The target is superoxide dismutase [Cu-Zn] from Dikarya.

Target sequence: MVKAVTVLRGDAKVSGTVIFEQASEGAPTTITYDITGNDANAKRGFHIHTFGDNTNGCTSAGPHFNPFGKTHGAPSDEARHVGDLGNIETDAQGNAKGTITDSLVQLIGPNSVIGRTVVVHAGTDDLGKGDNEESLKTGNAGPRPACGVIGISS

Starting minibinder sequence: LFFLILRLKRRRIRRQYRRFLKVDRQEMRRVIQQIRDDPDGKGPDADAKKQKKIKAVKKAYQQDEKQVKRQMQQQMRQFARRLARRFAALAAA

Here is the predicted structure of the unmutated complex.
């Protein structure tokens, strides 16, 4: 069992925690998020970015973590980045709580996401189905109001 | 002093953008190579389909690089506003 955690911070209002748990190498990773301060009834891109570097806010975290050289997609797509976790959905109070189980996100091994950055975007991820070429890289999810580096947890 | 601080921040943001571009272009090359190496692209139009996807990938990276640049410019403007408020507060004290 390996556990990792990030605290999302950034421009003022969006914040929260994301907890990662993996039983053993190759096992699915359980991702539990509790994020507040978003707009009500919204969908927001939720991605793991390559670098644990927020020396220039969330932009220094770089692109979606993509060790296998794929185009952007939904979590259920064969063609996706490892970091492509789709959208979180906010309630009427602007809160998003939930759990994702994902087989590509790993805490153990050469493609571990420990030390990388979770980003909650200001826009909606089109899941690779948008009408422009940028959909293949970013899903048109837009700015990065909150992010956090993924650290080892007890 | 105010304009010196802004100049130093702008230089740092430009340096960070150049680092982003370097990584981004290495990733783009890997994505393109995977498309070229795909054995399932063996139909009558396989080479044309691969070239069309490669063009779309290149354009996606270009569009995102422009958006990241705009985001860094917005961060610079926010920094400048915060710095101006600090200087105004010091002058009022």
């Amino acid at each position: 069992m390996v556990k990792a955690v990030t605290v999302l911070r950034g421009d003022a209002k969006v914040s929260g925690t994301v907890i990662f748990e993996q039983a053993s190498e190759g096992a699915p990773t359980t991702i539990t998020y509790d994020i507040t301060g978003n707009d009500a009834n919204a969908k927001r891109g939720f991605h793991i970015h390559t670098f644990g570097d927020n020396t220039n806010g969330c932009t220094s975290a770089g692109p979606h973590f993509n060790p296998f050289g794929k185009t952007h997609g939904a979590p259920s797509d064969e063609a996706r980045h490892v970091g492509d976790l789709g959208n979180i959905e906010t309630d009427a109070q602007g809160n998003a709580k939930g759990t994702i189980t994902d087989s590509l996100v790993q805490l153990i091994g050469p493609n571990s996401v420990i030390g990388r950055t979770v980003v909650v975007h200001a826009g909606t991820d089109d899941l690779g189905k948008g009408d422009n070429e940028e959909s293949l890289k970013t899903g048109n999810a837009g700015p990065r109001p909150a992010c956090g580096v993924i650290g080892i947890s007890s | 002093l105010f304009f010196l601080i802004l100049r130093l921040k702008r230089r740092r943001i430009r340096r960070q953008y150049r680092r982003f571009l370097k990584v981004d272009r290495q990733e783009m090359r890997r994505v393109i190579q995977q498309i070229r190496d795909d054995p399932d692209g063996k139909g009558p139009d396989a080479d044309a389909k691969k070239q069309k996807k490669i063009k779309a990938v290149k354009k996606a990276y270009q569009q995102d690089e422009k958006q990241v640049k705009r985001q860094m410019q917005q961060q610079m403007r926010q920094f400048a506003r915060r710095l101006a408020r600090r200087f105004a507060a010091l002058a009022a004290a």

All structures and binding effects described here were computed, and none should be taken as an experimental measurement.

The first candidate carried Q75→Y in the binder's second helix, a mutation predicted to make binding much stronger. The glutamine had hydrogen-bonded to target N56 and T59 while resting against N56. Tyrosine gave up those bonds and lay against target N56 and G57. Glycine leaves a loop's backbone exposed, and a flat aromatic ring may have covered that surface better than a flexible amide. This candidate became the current lead.

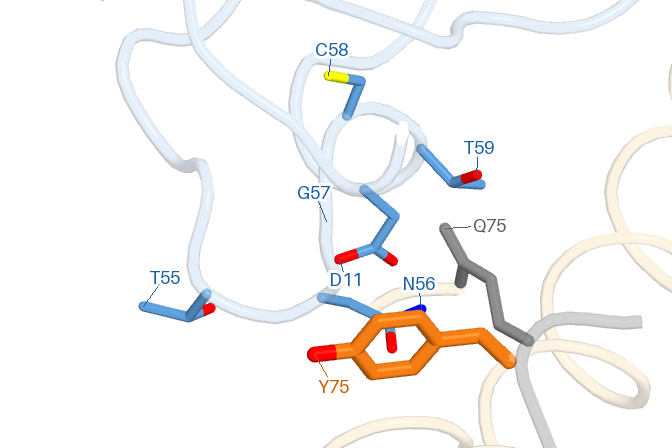
Binder Q75→Y beside target N56, G57 and T59, with the old side chain in gray, the new one in orange and target residues in blue. In every panel, a dashed line is a polar contact in that particular model; a bond that most other predictions lack is treated as absent in the text.

The V57→T variant, also in the second helix, was expected to bind far less avidly than the current lead. Valine had only grazed target T71 and L136, yet with threonine the binder could not be placed reliably. Such light contacts do not explain so large a loss. Valine was kept.

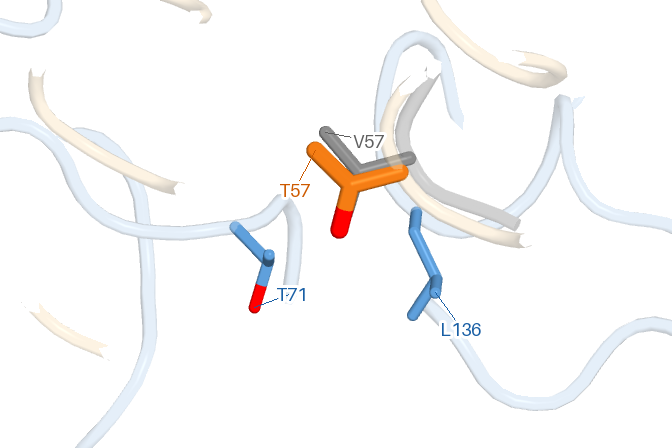
Binder V57→T with target T71 and L136.

The binder with Q71→E in the second helix was a comparable predicted hit to the current lead. Glutamine had brushed target T59 and P143, and glutamate did the same while also coming just within reach of target R144. The opposite charges formed no salt bridge, which may be why the acid added nothing. The mutation was not adopted.

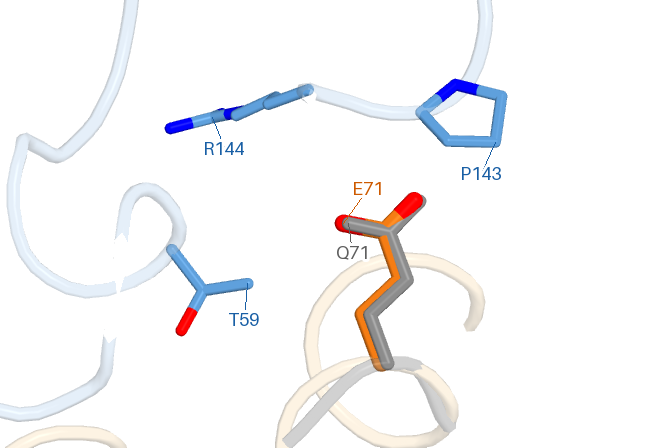
Binder Q71→E near target T59, P143 and R144.

Carrying F20→V in its first helix, the binder was predicted to attach much less firmly. Phenylalanine had covered target G62 and P63, whereas valine reached only G62, and binder M72 also lost its contact with target T59. Aromatic rings fit well against proline, and valine was probably too small to fill the same space. Phenylalanine stayed.

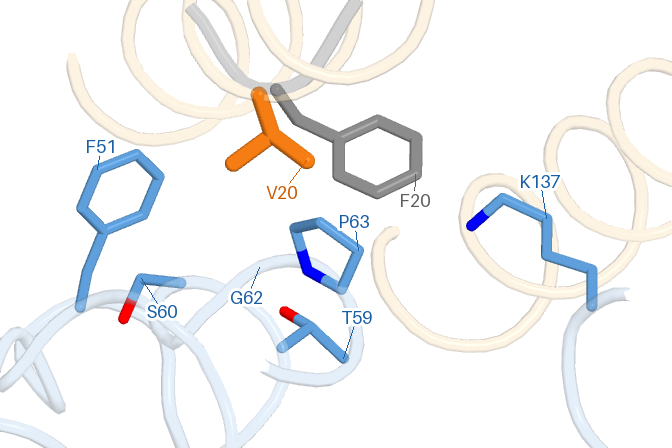
Binder F20→V among target F51, T59, G62 and P63.

Computed affinity after K9→Q, in the first helix, stood below that of the current lead. Lysine had donated a hydrogen bond to the backbone of target T55. Glutamine made no lasting contact, and binder F20 slipped off target G62. The shorter, neutral side chain seemed unable to hold the loop, and lysine was retained.

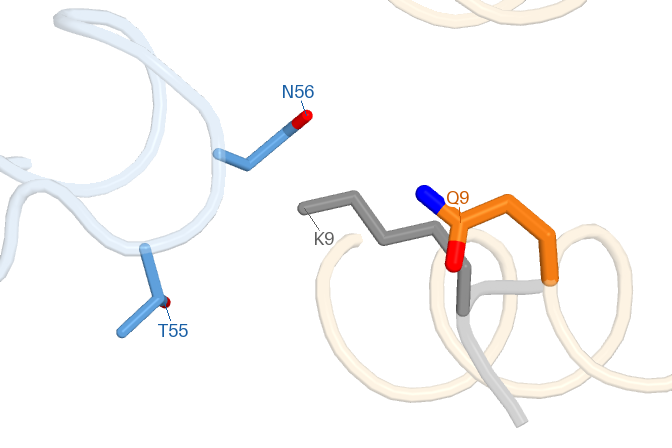
Binder K9→Q beside target T55 and N56.

With Q67→H in its second helix, the binder formed a modelled interaction far weaker than that of the current lead. Both side chains hydrogen-bonded to target E134, so the local contact did not account for the difference. Farther away, binder Q34 lost its bond to the backbone of target F68 and settled against target G69, while binder V31 met target K70. The ring may have shifted how the binder sat. The mutation was dropped.

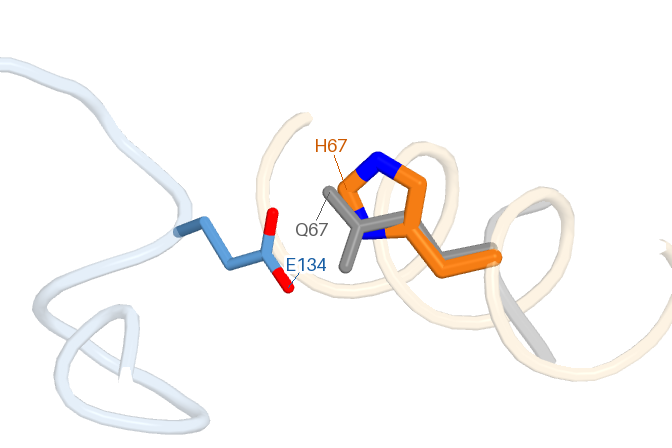
Binder Q67→H with target E134.

According to the prediction, D64→G in the second helix would make binding much weaker. Aspartate had formed a salt bridge with target K137 and nestled against K137 and T138, despite lying near the negative charge of target E134. With glycine, no dependable complex emerged. Any relief from repulsion was probably outweighed by the lost contacts and by glycine's tendency to loosen helices. Aspartate remained.

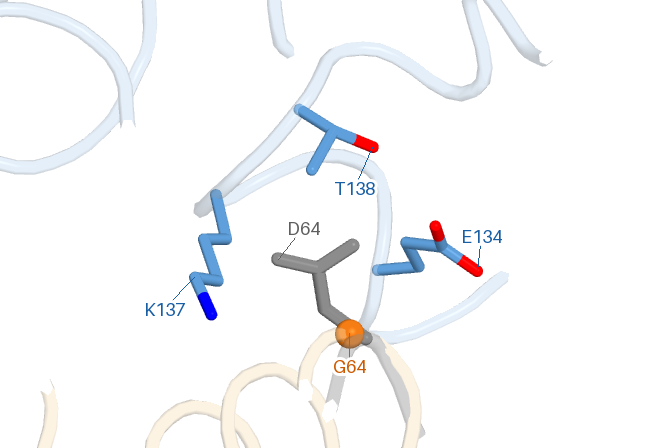
Binder D64→G near target E134, K137 and T138.

The Q16→M variant, in the first helix, was likely to bind far less avidly than the current lead. Glutamine's hydrogen bond to target T55 gave way to simple packing against target N56. This polar stretch of loop apparently needed a hydrogen-bonding partner, a role that methionine fills poorly. The current lead was unchanged.

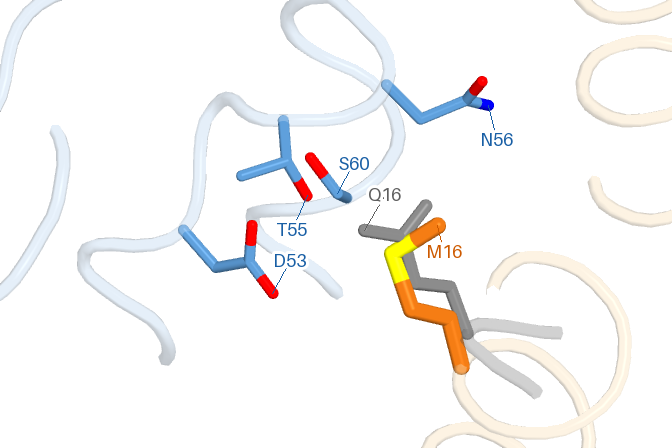
Binder Q16→M with target D53, T55, N56 and S60.

The binder with Q16→N was a stronger predicted hit than the current lead. Asparagine preserved the hydrogen bond to target T55, so the contacts alone did not explain the gain. Being one methylene shorter, it may have made the bond at a smaller cost in side-chain freedom. This candidate, carrying Q16→N/Q75→Y, became the current lead.

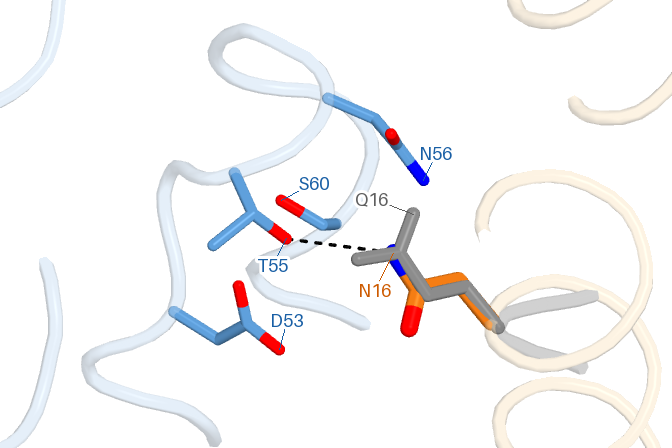
Binder Q16→N with target D53, T55, N56 and S60.

Carrying Q34→N in its first helix, the binder was expected to attach with about equal firmness. Glutamine had hydrogen-bonded to target K70 and the backbone of F68, while asparagine bonded to the backbones of target F68 and G69. One polar arrangement appeared to substitute for the other, and glutamine was kept.

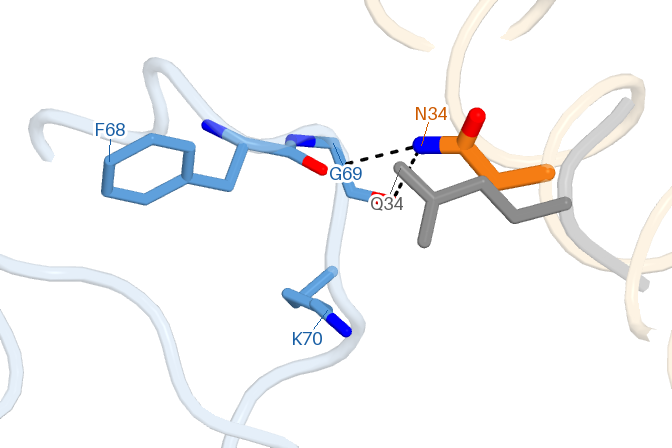
Binder Q34→N beside target F68, G69 and K70.

Predicted affinity after V23→K, in the first helix, fell far below that of the current lead. Valine had sat against target F51 and P63, but lysine held only F51. Packing was also lost between binder I13 and target N56, and between binder R19 and target F51. A long, charged side chain probably suited this nonpolar patch poorly and disturbed the neighboring helical turns. Valine stayed.

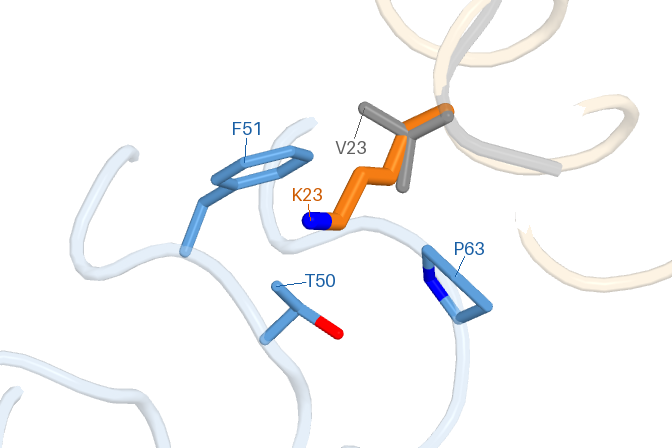
Binder V23→K near target T50, F51 and P63.

With R19→Q in its first helix, the binder formed a computed interaction that roughly matched that of the current lead. Arginine had leaned on target F51, made a salt bridge with target D53 and hydrogen-bonded to the backbone of target S60. Glutamine had no persistent contact, although binder R12 now rested on target T55. Either that compensated, or arginine's interactions barely repaid the cost of taking it out of water. The mutation was not carried forward.

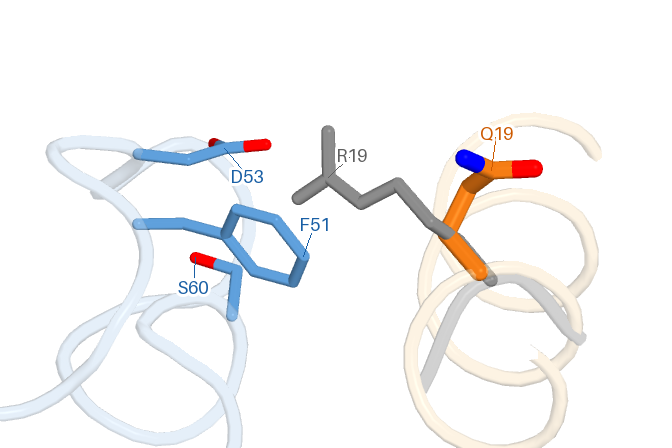
Binder R19→Q with target F51, D53 and S60.

In the prediction, Q71→M left binding essentially no different. Glutamine in the current lead skimmed target T59, G142, P143 and R144, and methionine skimmed all of these except G142. Neither engaged the surface closely, which suggested that polarity mattered little here. Glutamine was retained.

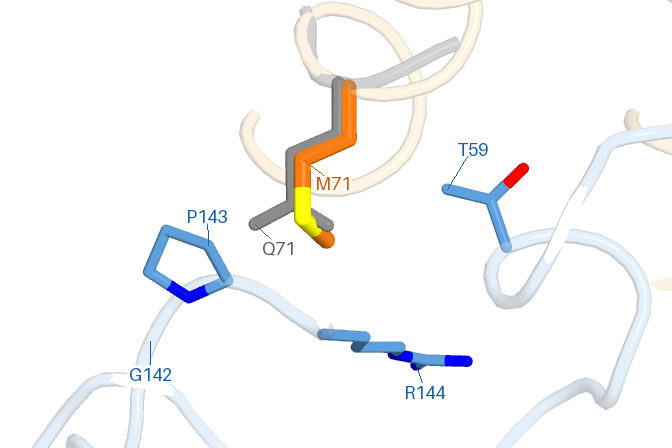
Binder Q71→M near target T59, G142, P143 and R144.

The Q71→I variant was expected to bind far less avidly than the current lead. Its position on the target was uncertain, a result that glutamine's faint contacts could not explain. Unlike glutamine, glutamate and methionine, isoleucine branches at the β-carbon, and bulk so near the backbone may have crowded the interface or strained the helix. The mutation was discarded.

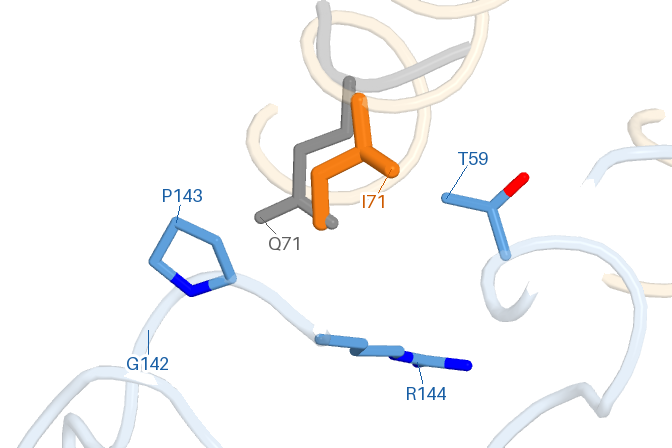
Binder Q71→I laid onto the earlier design's pose, with target T59, G142, P143 and R144.

The binder with Y75→T was a much weaker predicted hit than the current lead. Threonine still touched target N56 but no longer reached G57. The original glutamine had also lacked that contact, which supported the inference that the ring's value lay in spanning both loop residues. Tyrosine remained.

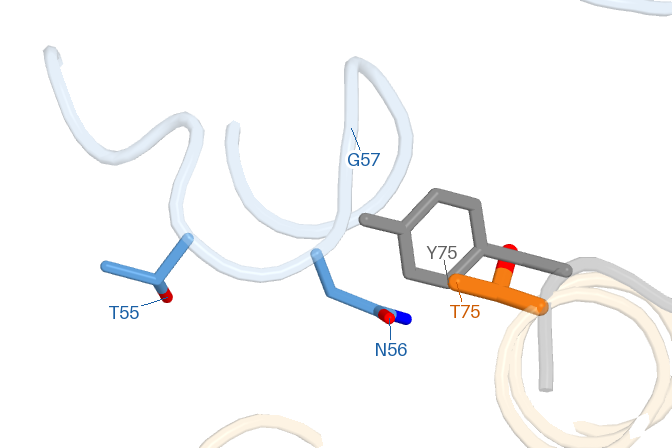
Binder Y75→T beside target T55, N56 and G57.

Carrying D24→Q in its first helix, the binder was predicted to attach far less firmly. Aspartate had formed a salt bridge with target K137, and the neutral replacement yielded no trustworthy bound arrangement. Together with the result at binder D64, this suggested that holding the target lysine with acids from both helices helped to anchor the complex. Aspartate was kept.

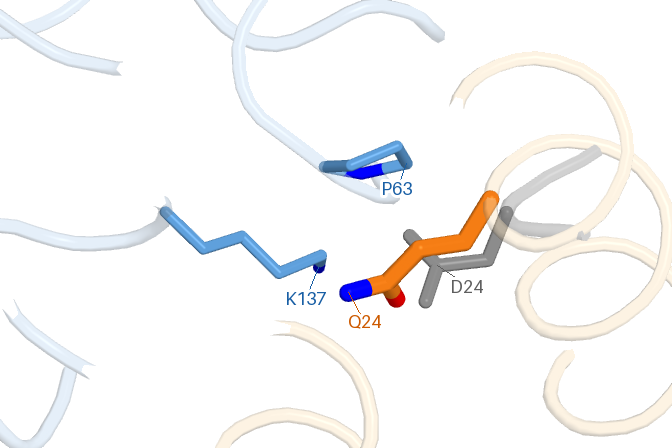
Binder D24→Q laid onto the earlier design's pose, with target P63 and K137.

Modelled affinity after Q63→R, in the second helix, stood about level with that of the current lead. Glutamine had made glancing contact with target E133 and E134, and arginine only brushed E133. A positive charge might seem well suited to these acids, but no salt bridge formed. The mutation was not adopted.

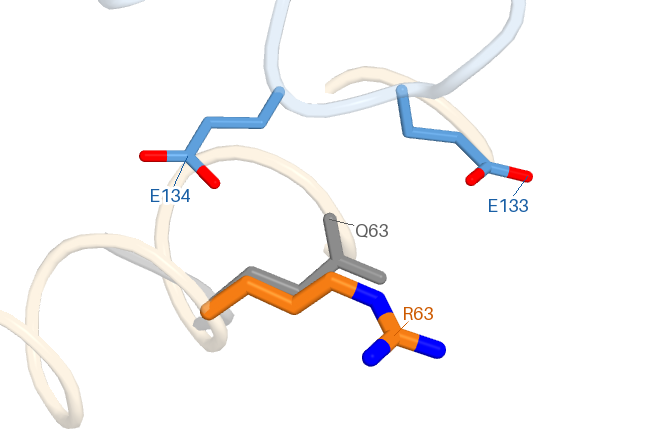
Binder Q63→R near target E133 and E134.

The best design overall carried Q16→N/Q75→Y. It was predicted to bind far more strongly than the starting minibinder, and its interface was modelled with confidence.

Final sequence: LFFLILRLKRRRIRRNYRRFLKVDRQEMRRVIQQIRDDPDGKGPDADAKKQKKIKAVKKAYQQDEKQVKRQMQQYMRQFARRLARRFAALAAA

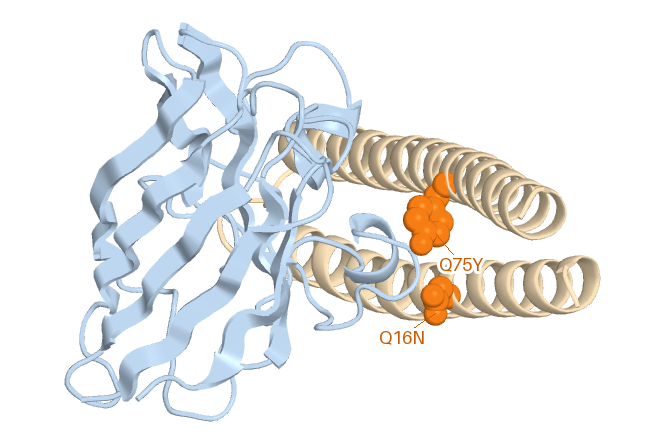
The whole final complex, with the target in pale blue, the binder in pale orange and the side chains that differ from the start as orange spheres.

For this target, the predictions favored a binder that combined charge pairing with a close fit to the loops. They favored aspartates at binder positions 24 and 64 to engage target K137. Over target F51, G62 and P63, they preferred an aromatic ring at binder position 20 and a compact nonpolar side chain at 23. Along target T55 to G57, they favored a lysine at binder position 9, a short hydrogen-bonding amide at 16 and a broad aromatic side chain at 75. Binder V57 and Q67 were also worth preserving, for less evident reasons.

Binder positions 19, 34 and 63 tolerated the replacements tried without improving, as did 71 when its side chain had no β-branch. The predictions argued against shrinking the aromatic residues, removing either acid that held target K137, or giving the binder a lysine at 23, a methionine at 16 or an isoleucine at 71.